How can a binder grip a surface where aromatic rings sit beside charged side chains and exposed loop backbone? Nonpolar groups tend to favor burial, while polar groups need new partners when they give up water. A Sel1 repeat family protein from Pseudomonas poses this problem, here to a nanobody. Every structure and binding effect below is computed, and none has been measured.

Target sequence: MRSKFAAAAWLLSLLPLAAHAAPGDSDLAQARELLSLSQSSIKDYDLLTTQGGTDPALQTQFVNYVTFAREALPALRRSAEEGNAAGQYLLAMTLRIPSVGPSEKQEAVCDLLMRSAKQNFLPAALVGPSICQEQMAPQDMQGGLKQAIEQAPRHAAYYPMQSPAYRLCVHNQRAAFPLPELTQAEFEAEAYFELARRTKAVSRRGQEERLRYLRLAMERDCEGAKSAVAALEARLKS

Starting nanobody: QVQLVESGGGLVQAEGSLRLSCLVSGDISDLYIAGWYRQAPGKQREFVARINWDDIVKYADSVRGRFTISKDNSKKTLYLQMGSLQPEDTAVYYCRLLGPKDYWGQGTQVTVSS

Folding the sequences together gives this model.
Amino acid sequence: MRSKFAAAAWLLSLLPLAAHAAPGDSDLAQARELLSLSQSSIKDYDLLTTQGGTDPALQTQFVNYVTFAREALPALRRSAEEGNAAGQYLLAMTLRIPSVGPSEKQEAVCDLLMRSAKQNFLPAALVGPSICQEQMAPQDMQGGLKQAIEQAPRHAAYYPMQSPAYRLCVHNQRAAFPLPELTQAEFEAEAYFELARRTKAVSRRGQEERLRYLRLAMERDCEGAKSAVAALEARLKS
Amino acid sequence: QVQLVESGGGLVQAEGSLRLSCLVSGDISDLYIAGWYRQAPGKQREFVARINWDDIVKYADSVRGRFTISKDNSKKTLYLQMGSLQPEDTAVYYCRLLGPKDYWGQGTQVTVSS
């Protein structure tokens, strides 16, 4: 009898991840499997569209893209309703896809991004202000973005995570479709570049602070920050 | 059913400007990528510019800095502002909507004289 209790105690200790799993993680995993099928339905889109021709298979790829994204919505809604920060972010991003979400989606999208950002989920804190300019005020953006970067390790298990449509760390024509997934470090790079852009650089102190953020982005392989660093370093020498 | 009607083509002198419009009729709920393509005599149709639903744009290298794509969803209209036009820009310009279905306009002629 005592050996059976010892075995049960060890089984309970072998499930610490399940005991510490965030609410909505199971539904999120189901949704992400369908979203992966959605994303993988579109192949070489940029290449195909720049050739000026029509590939009839591309329409089939778009139909599958929409179909799998729609199929992910019930699990995404459950994950978001359970308060999952990554579920809230991915639901918001998925509702923005044409024919997947309702035509009147802005309020719902921005509510989700605000709730996700309030939990310091870095992707939501990064993209929310550009998508939801009225709902996510600029003063909340700077302090909130700093805190989301600091808290990013708490969400490490959700990375890689779906990219924003616009990225500062690549040149402007590098926006891809379907959107790639970014590592935590790549999201941090985008966030540091965005903090640099929001830092007023009129005074020497402001220029030094902006440069500090740009260097933090460069440390994370932010290609787009290189020229900004060089220009600001030159300005600080004069 | 979706129909695309281009307008704004014509004859223009080199270094001139022209604005093309593409009026979209019908249900546009599936509008993913809107774009402009062109075909010069004896050449294959080539990409000029595109814009997606998130307003992310892409340009062909030959037109970057001279052409601007934009859209107005309330008017269901896609635009191509063409500046610094050169004789090499002479072509039939086609509007395209790409998504689960692929729609092309009939084209509008742009002729740039030296």
């Amino acid at each position: 009898m005592r050996s059976k209790f010892a075995a049960a105690a060890w089984l309970l200790s072998l499930l610490p991840l399940a005991a510490h799993a965030a609410p909505g993680d199971s539904d999120l995993a189901q949704a992400r499997e369908l979203l992966s099928l959605s994303q993988s339905s579109i192949k070489d889109y940029d290449l195909l569209t720049t050739q000026g021709g029509t590939d009839p298979a591309l329409q089939t790829q778009f139909v599958n893209y929409v179909t799998f994204a729609r199929e992910a919505l019930p699990a995404l809604r459950r994950s978001a309703e359970e308060g999952n920060a990554a579920g809230q972010y991915l639901l918001a991003m998925t509702l923005r896809i044409p024919s997947v979400g309702p035509s009147e989606k802005q309020e719902a999208v921005c509510d989700l991004l605000m709730r996700s950002a309030k939990q310091n989920f870095l992707p939501a804190a990064l993209v929310g202000p550009s998508i939801c300019q009225e709902q996510m005020a600029p003063q909340d953006m700077q302090g909130g973005l700093k805190q989301a970067i600091e808290q990013a390790p708490r969400h490490a298990a959700y990375y890689p995570m779906q990219s924003p449509a616009y990225r500062l760390c690549v040149h402007n024509q590098r926006a891809a479709f379907p959107l790639p997934e970014l590592t935590q470090a790549e999201f941090e790079a985008e966030a540091y570049f965005e903090l640099a852009r929001r830092t007023k650089a009129v005074s020497r102190r402001g220029q030094e602070e902006r440069l500090r953020y740009l260097r933090l982005a460069m440390e994370r392989d932010c290609e787009g920050a290189k020229s900004a660093v060089a220009a600001l370093e030159a300005r600080l020498k004069s | 059913q979706v129909q695309l009607v281009e307008s704004g083509g014509g004859l223009v002198q080199a270094e001139g400007s022209l604005r093309l419009s593409c009026l979209v009729s019908g249900d546009i709920s599936d509008l993913y990528i809107a774009g402009w393509y062109r075909q010069a005599p004896g050449k294959q149709r080539e990409f000029v510019a595109r814009i997606n639903w998130d307003d992310i744009v892409k340009y062909a290298d030959s037109v970057r800095g001279r052409f601007t794509i934009s859209k107005d969803n309330s008017k269901k209209t896609l635009y191509l502002q063409m500046g610094s036009l050169q004789p090499e820009d002479t072509a039939v310009y086609y509007c395209r909507l790409l998504g689960p279905k692929d729609y092309w306009g009939q084209g509008t002629q742009v002729t740039v004289s030296s």

Numbering runs sequentially along each chain, without an antibody scheme. Each variant makes replacements in the parent, the best nanobody so far.

What happens on changing arginine 50 to asparagine and aspartate 102 to proline? In CDR2, Arg50 lies against target Tyr45, forms a salt bridge with Asp46 and hydrogen-bonds to Thr49. In CDR3, Asp102 hydrogen-bonds to target Thr54 and touches Gln59.

Prediction: The modelled interaction gets weaker, so the parent stays. Asn50 only grazes target Thr49, and Pro102 meets target Asp55. Lost polar contacts may outweigh the salt bridges that form elsewhere.

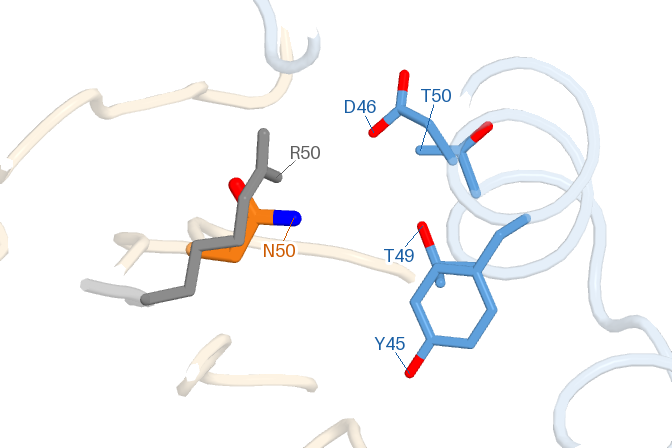
Arginine 50 to asparagine, with the old side chain gray, the new one orange, and target Tyr45, Asp46 and Thr49 blue. The close-ups each come from a single predicted structure, whose polar contacts are dashed; the text goes by what most predictions agree on, which may be fewer bonds.

What follows from isoleucine 33 to methionine and tryptophan 53 to lysine? Ile33 in CDR1 contacts target Tyr45, while Trp53 in CDR2 rests against target Pro98 and Phe177.

Prediction: Expected affinity is about the same, and neither replacement is kept. Met33 hardly reaches target Tyr45. Lys53 still contacts target Pro98 but brings positive charge near target Arg96. A new contact between binder Tyr32 and target Phe177 may compensate.

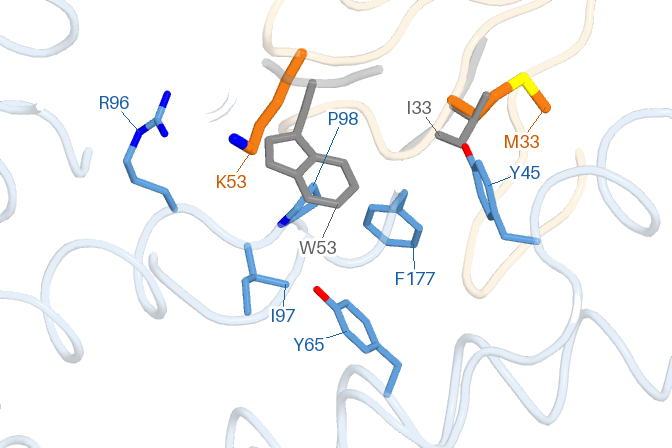
Tryptophan 53 to lysine and isoleucine 33 to methionine, near target Tyr45, Arg96, Pro98 and Phe177.

How about serine 29 to phenylalanine with aspartate 102 to glutamate? The backbone of Ser29 in CDR1 hydrogen-bonds to target Ser99, and Asp102 engages target Thr54 and Gln59.

Prediction: A large predicted loss rules out this variant. It cannot be placed reliably on the target, so contacts offer no explanation.

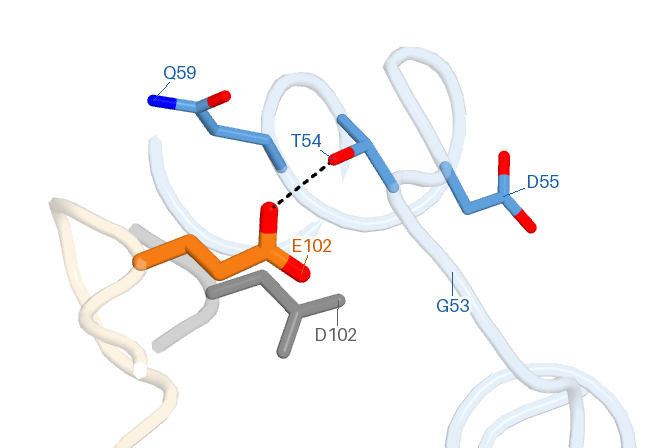
Aspartate 102 to glutamate, beside target Thr54 and Gln59.

What do tyrosine 32 to phenylalanine and proline 100 to alanine do? Tyr32 in CDR1 contacts target Tyr65, Val66 and Pro98, and hydrogen-bonds to that proline's backbone. Pro100 in CDR3 lies against target Phe62.

Prediction: The pair is predicted to improve binding, and this variant becomes the parent. Phe32 sits among target Phe62, Tyr65 and Pro98, while Ala100 makes little contact. Binder Arg45 gains a hydrogen bond to the backbone of target Gly52, and binder Trp53 reaches target Ile97. The largely nonpolar patch may prefer a ring without a hydroxyl, though neither replacement is isolated here.

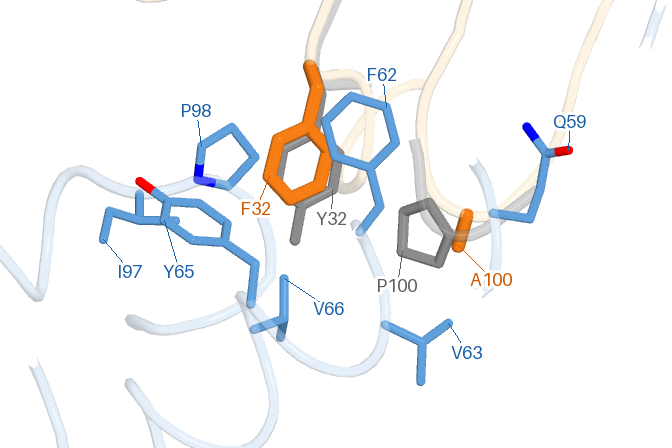
Tyrosine 32 to phenylalanine and proline 100 to alanine, with target Phe62, Tyr65 and Pro98.

How does CDR3 respond to leucine 98 to tyrosine and glycine 99 to aspartate? Leu98 touches target Leu58, and the Gly99 backbone hydrogen-bonds to target Gln59.

Prediction: The modelled interaction gets much weaker, and the parent stands. The nanobody shifts, putting Tyr98 against target Arg197 and Asp99 loosely near Arg197 and Arg198. Binder Phe32 leaves target Phe62 and Tyr65. The added bulk or charge probably does not fit the original arrangement.

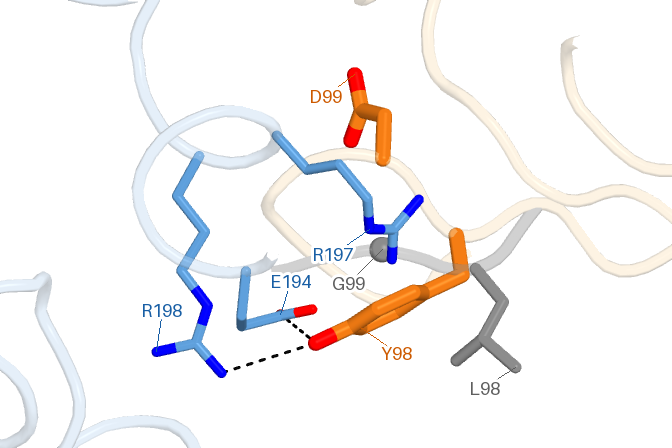
Leucine 98 to tyrosine and glycine 99 to aspartate, with the parent overlaid on the variant's pose near target Glu194, Arg197 and Arg198.

What does asparagine 52 to isoleucine do alone? Asn52 in CDR2 just brushes target Phe177.

Prediction: This replacement is expected to reduce affinity and is dropped. Ile52 packs against target Phe177 and binder Lys58 pairs with target Asp46, but binder Asp54 loses its salt bridge to target Arg96. That bridge may be worth more than the added contacts.

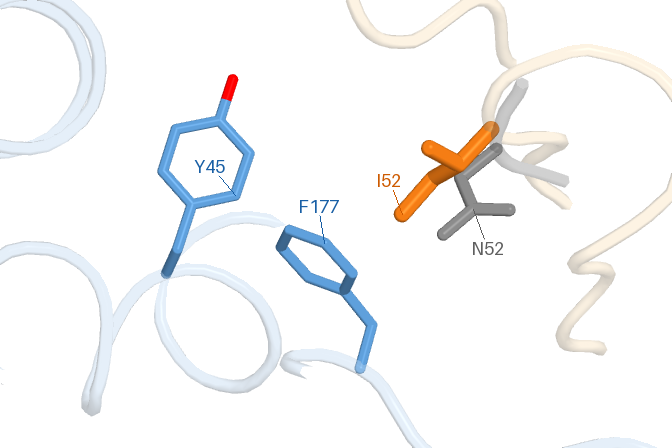
Asparagine 52 to isoleucine, beside target Tyr45 and Phe177.

What comes of aspartate 30 to leucine and lysine 58 to tryptophan? Asp30 in CDR1 lightly touches target Pro98 and Ser99, and Lys58 in CDR2 leans on target Thr50.

Prediction: Together they are predicted to impair binding severely, so neither is retained. No dependable binding arrangement emerges, leaving the cause open.

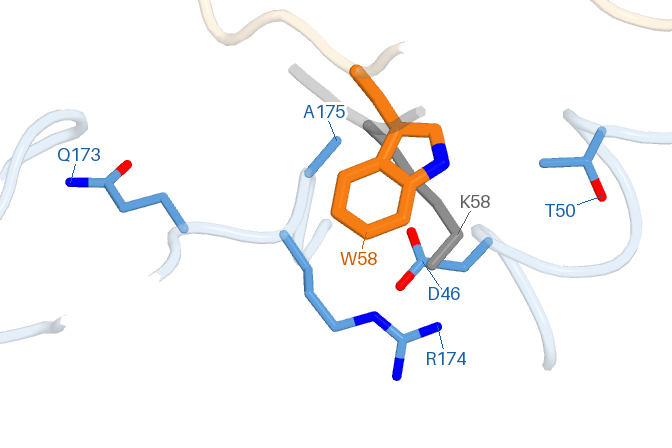
Lysine 58 to tryptophan, near target Asp46, Thr50 and Arg174.

And tryptophan 53 to leucine with aspartate 54 to glutamate? Trp53 spans target Ile97, Pro98 and Phe177, while its neighbor Asp54 pairs with target Arg96.

Prediction: Expected affinity falls sharply, and the parent remains. The variant's placement is too uncertain to interpret, although preserving nonpolar character and charge is apparently not enough.

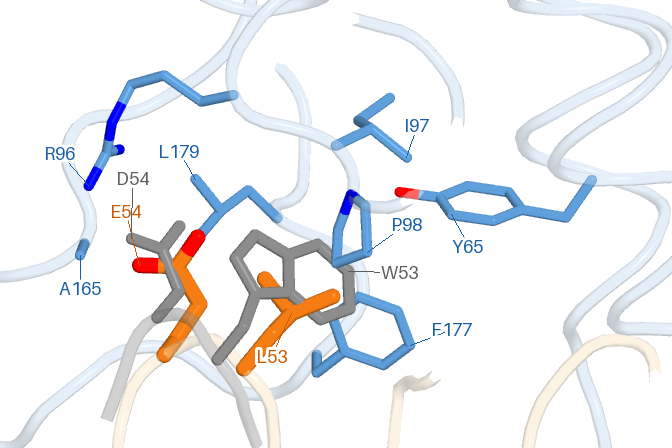
Tryptophan 53 to leucine and aspartate 54 to glutamate, with target Arg96, Ile97, Pro98 and Phe177.

Where do phenylalanine 32 to tyrosine and arginine 96 to tryptophan lead? Phe32 contacts target Phe62, Tyr65 and Pro98. The binder's own Arg96, in CDR3, skims target Thr49, Gln51, Gly53 and Thr54.

Prediction: The predicted loss is large, and both are discarded. Tyr32 trades target Tyr65 for Val66, and Trp96 meets target Leu58. Since the starting design accommodates Tyr32, suspicion falls more on the bulky, uncharged Trp96.

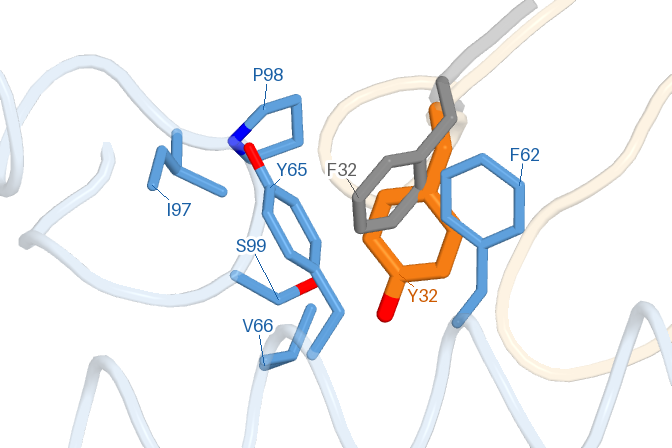
Phenylalanine 32 to tyrosine, among target Phe62, Tyr65, Val66 and Pro98.

What about arginine 96 to tyrosine with lysine 101 to histidine? Both CDR3 residues make only glancing contact, Arg96 around target Gly53 and Lys101 with target Gln59.

Prediction: The modelled interaction becomes far weaker, leaving the parent in place. Tyr96 hydrogen-bonds to target Thr54, while His101 finds no lasting partner. Reduced positive charge might matter, but the contacts do not explain the size of the drop.

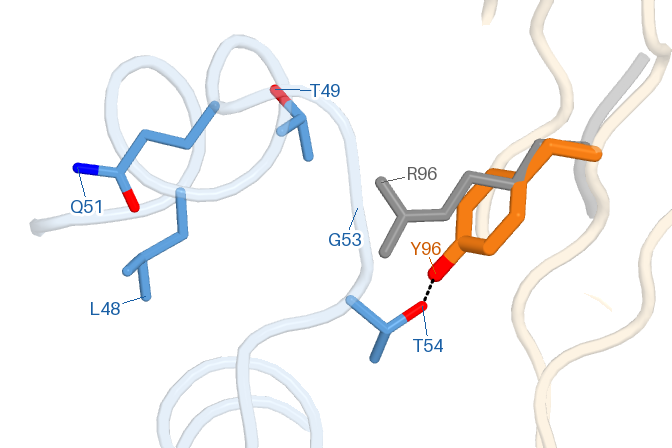
Arginine 96 to tyrosine, near target Thr49, Gly53 and Thr54.

How do arginine 50 to lysine and isoleucine 56 to leucine fare? Arg50 bonds with target Asp46 and Thr49, and Ile56 in CDR2 rests on target Ala165 and Leu179.

Prediction: They are expected to reduce affinity greatly and are set aside. Lys50 preserves the salt bridge and hydrogen bond, while Leu56 moves to target Ala175. Side-chain shape at position 56 may matter, though lysine could share the blame.

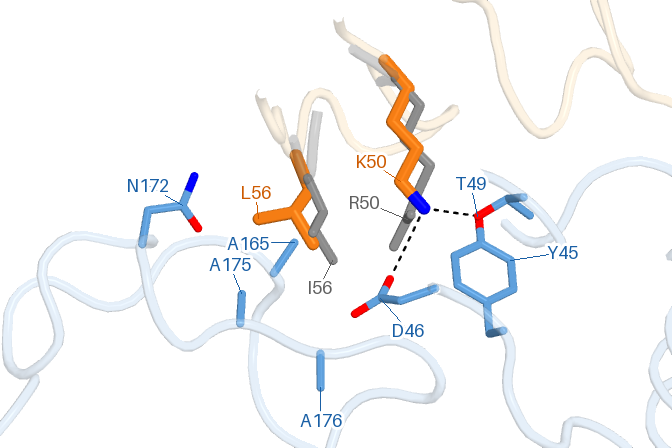
Isoleucine 56 to leucine and arginine 50 to lysine, with target Asp46, Thr49, Ala165 and Ala175.

What results from isoleucine 33 to methionine with valine 57 to threonine? Ile33 contacts target Tyr45, and Val57 in CDR2 grazes target Arg174.

Prediction: A predicted gain makes this variant the parent. Met33 now reaches target Tyr45, Thr49 and Phe177, while Thr57 remains peripheral. Methionine's longer, flexible chain plausibly fills space between the rings. It makes no such contacts alongside Lys53, however, so context seems to matter, and Thr57 may contribute.

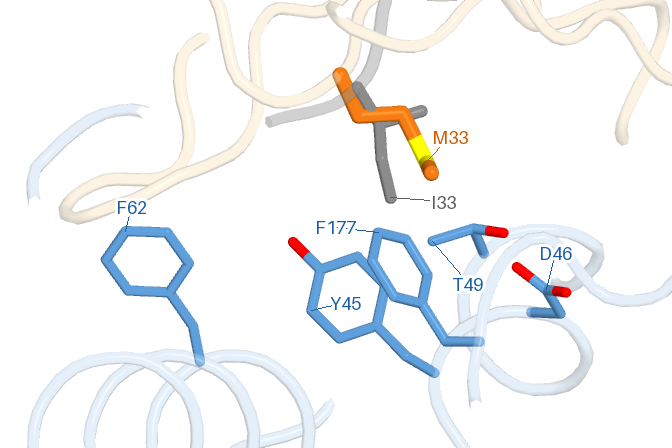
Isoleucine 33 to methionine, beside target Tyr45, Thr49 and Phe177.

What is the effect of isoleucine 56 to tyrosine and lysine 58 to arginine? Ile56 sits against target Ala165, and Lys58 against target Thr50.

Prediction: Modelled binding is much weaker, so the parent is unchanged. Arg58 pairs with target Asp46, but Tyr56 only brushes target Tyr166 and Ala175, and binder Asp54 loses its bridge to target Arg96. The larger ring may unsettle CDR2.

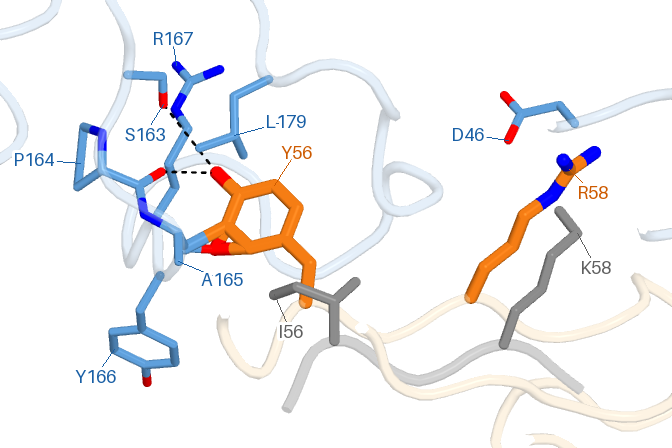
Isoleucine 56 to tyrosine and lysine 58 to arginine, near target Asp46, Ala165 and Tyr166.

What happens with alanine 100 to proline, which restores the starting residue? Ala100 makes faint contact with target Gln59 and Phe62.

Prediction: Proline is expected to enhance affinity and is carried forward. It packs against target Phe62, and the neighboring Gly99 backbone hydrogen-bonds to target Tyr45. Binder Lys58 pairs with target Asp46, while target Phe177 gains contact with binder Asn52 and loses it with Phe32. Proline probably adds surface and steadies CDR3, which suggests that Phe32 drove the earlier gain despite Ala100.

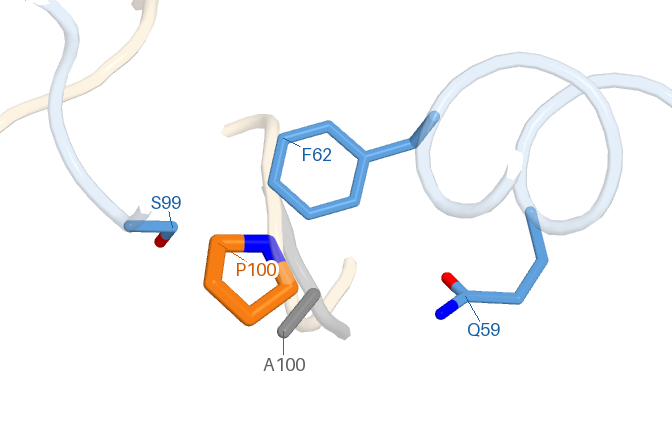
Alanine 100 to proline, beside target Gln59 and Phe62.

How about methionine 33 to phenylalanine with arginine 96 to lysine? Met33 touches target Tyr45 and Phe177, and binder Arg96 hydrogen-bonds to the backbone of target Gly53.

Prediction: This variant is predicted to impair binding greatly and is not adopted. Lys96 keeps the hydrogen bond, but Phe33 lacks the contact with target Phe177, and binder Phe32 loses target Ile42 and Tyr45. A rigid ring may fit poorly where methionine can bend.

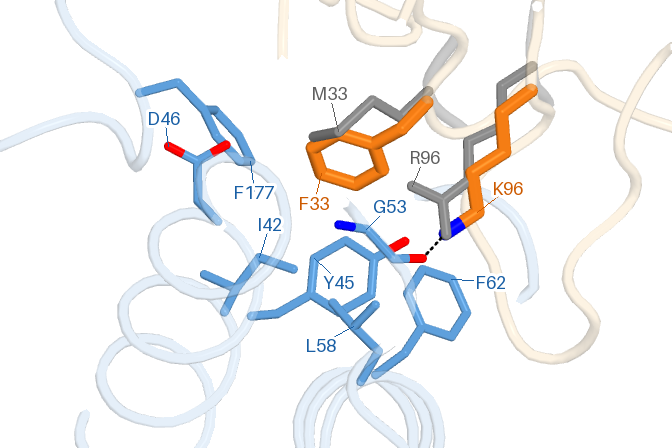
Methionine 33 to phenylalanine and arginine 96 to lysine, with target Tyr45, Gly53 and Phe177.

What follows from isoleucine 56 to valine and arginine 96 to aspartate? Ile56 contacts target Ala165, Phe177 and Leu179, while binder Arg96 bonds to the backbone of target Gly53.

Prediction: The outcome is a large predicted loss, and the parent is kept. Val56 touches target Ala165 and Arg174, and Asp96 scarcely reaches target Gly52. Although some contacts appear elsewhere, binder Phe32 and Met33 both lose partners. Reduced packing and charge reversal could each contribute.

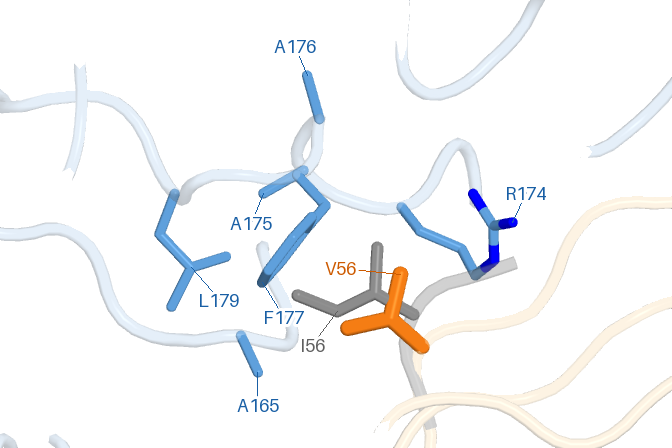
Isoleucine 56 to valine, near target Ala165, Arg174, Phe177 and Leu179.

The best design overall carries tyrosine 32 to phenylalanine, isoleucine 33 to methionine and valine 57 to threonine. It is predicted to bind far better than the starting nanobody, with a confidently modelled interface.

Its sequence: QVQLVESGGGLVQAEGSLRLSCLVSGDISDLFMAGWYRQAPGKQREFVARINWDDITKYADSVRGRFTISKDNSKKTLYLQMGSLQPEDTAVYYCRLLGPKDYWGQGTQVTVSS

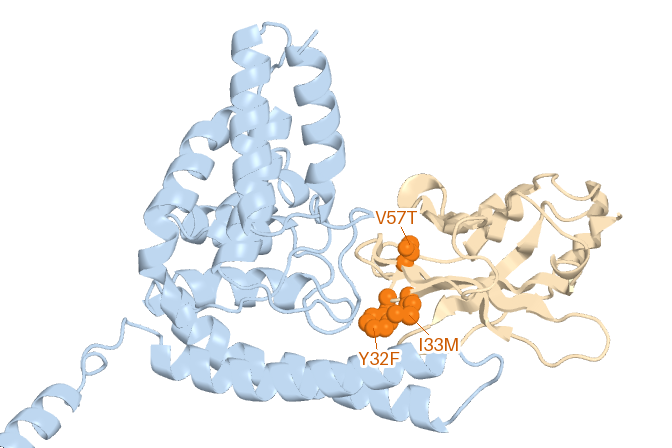
The whole complex, with the target pale blue, the binder pale orange and side chains that differ from the start as orange spheres.

For this target, the predictions favor closely fitted nonpolar side chains. Binder Phe32 meets the patch around target Phe62 and Tyr65, flexible Met33 spans target Tyr45 and Phe177, and Pro100 rests on target Phe62. Binder Trp53 and Ile56 cover the surface around target Pro98, Ala165 and Phe177.

They also favor keeping the polar partners: binder Arg50 and Lys58 for target Asp46, binder Asp54 for target Arg96, and binder Arg96 for the backbone of target Gly53.

The predictions argue against isoleucine at binder position 52 and alanine at 100. Less certainly, because these replacements come in pairs, they discourage aromatic rings at 33, 56 or 58, added bulk or charge at 98 and 99, and giving up arginine at 50 or 96, even for lysine.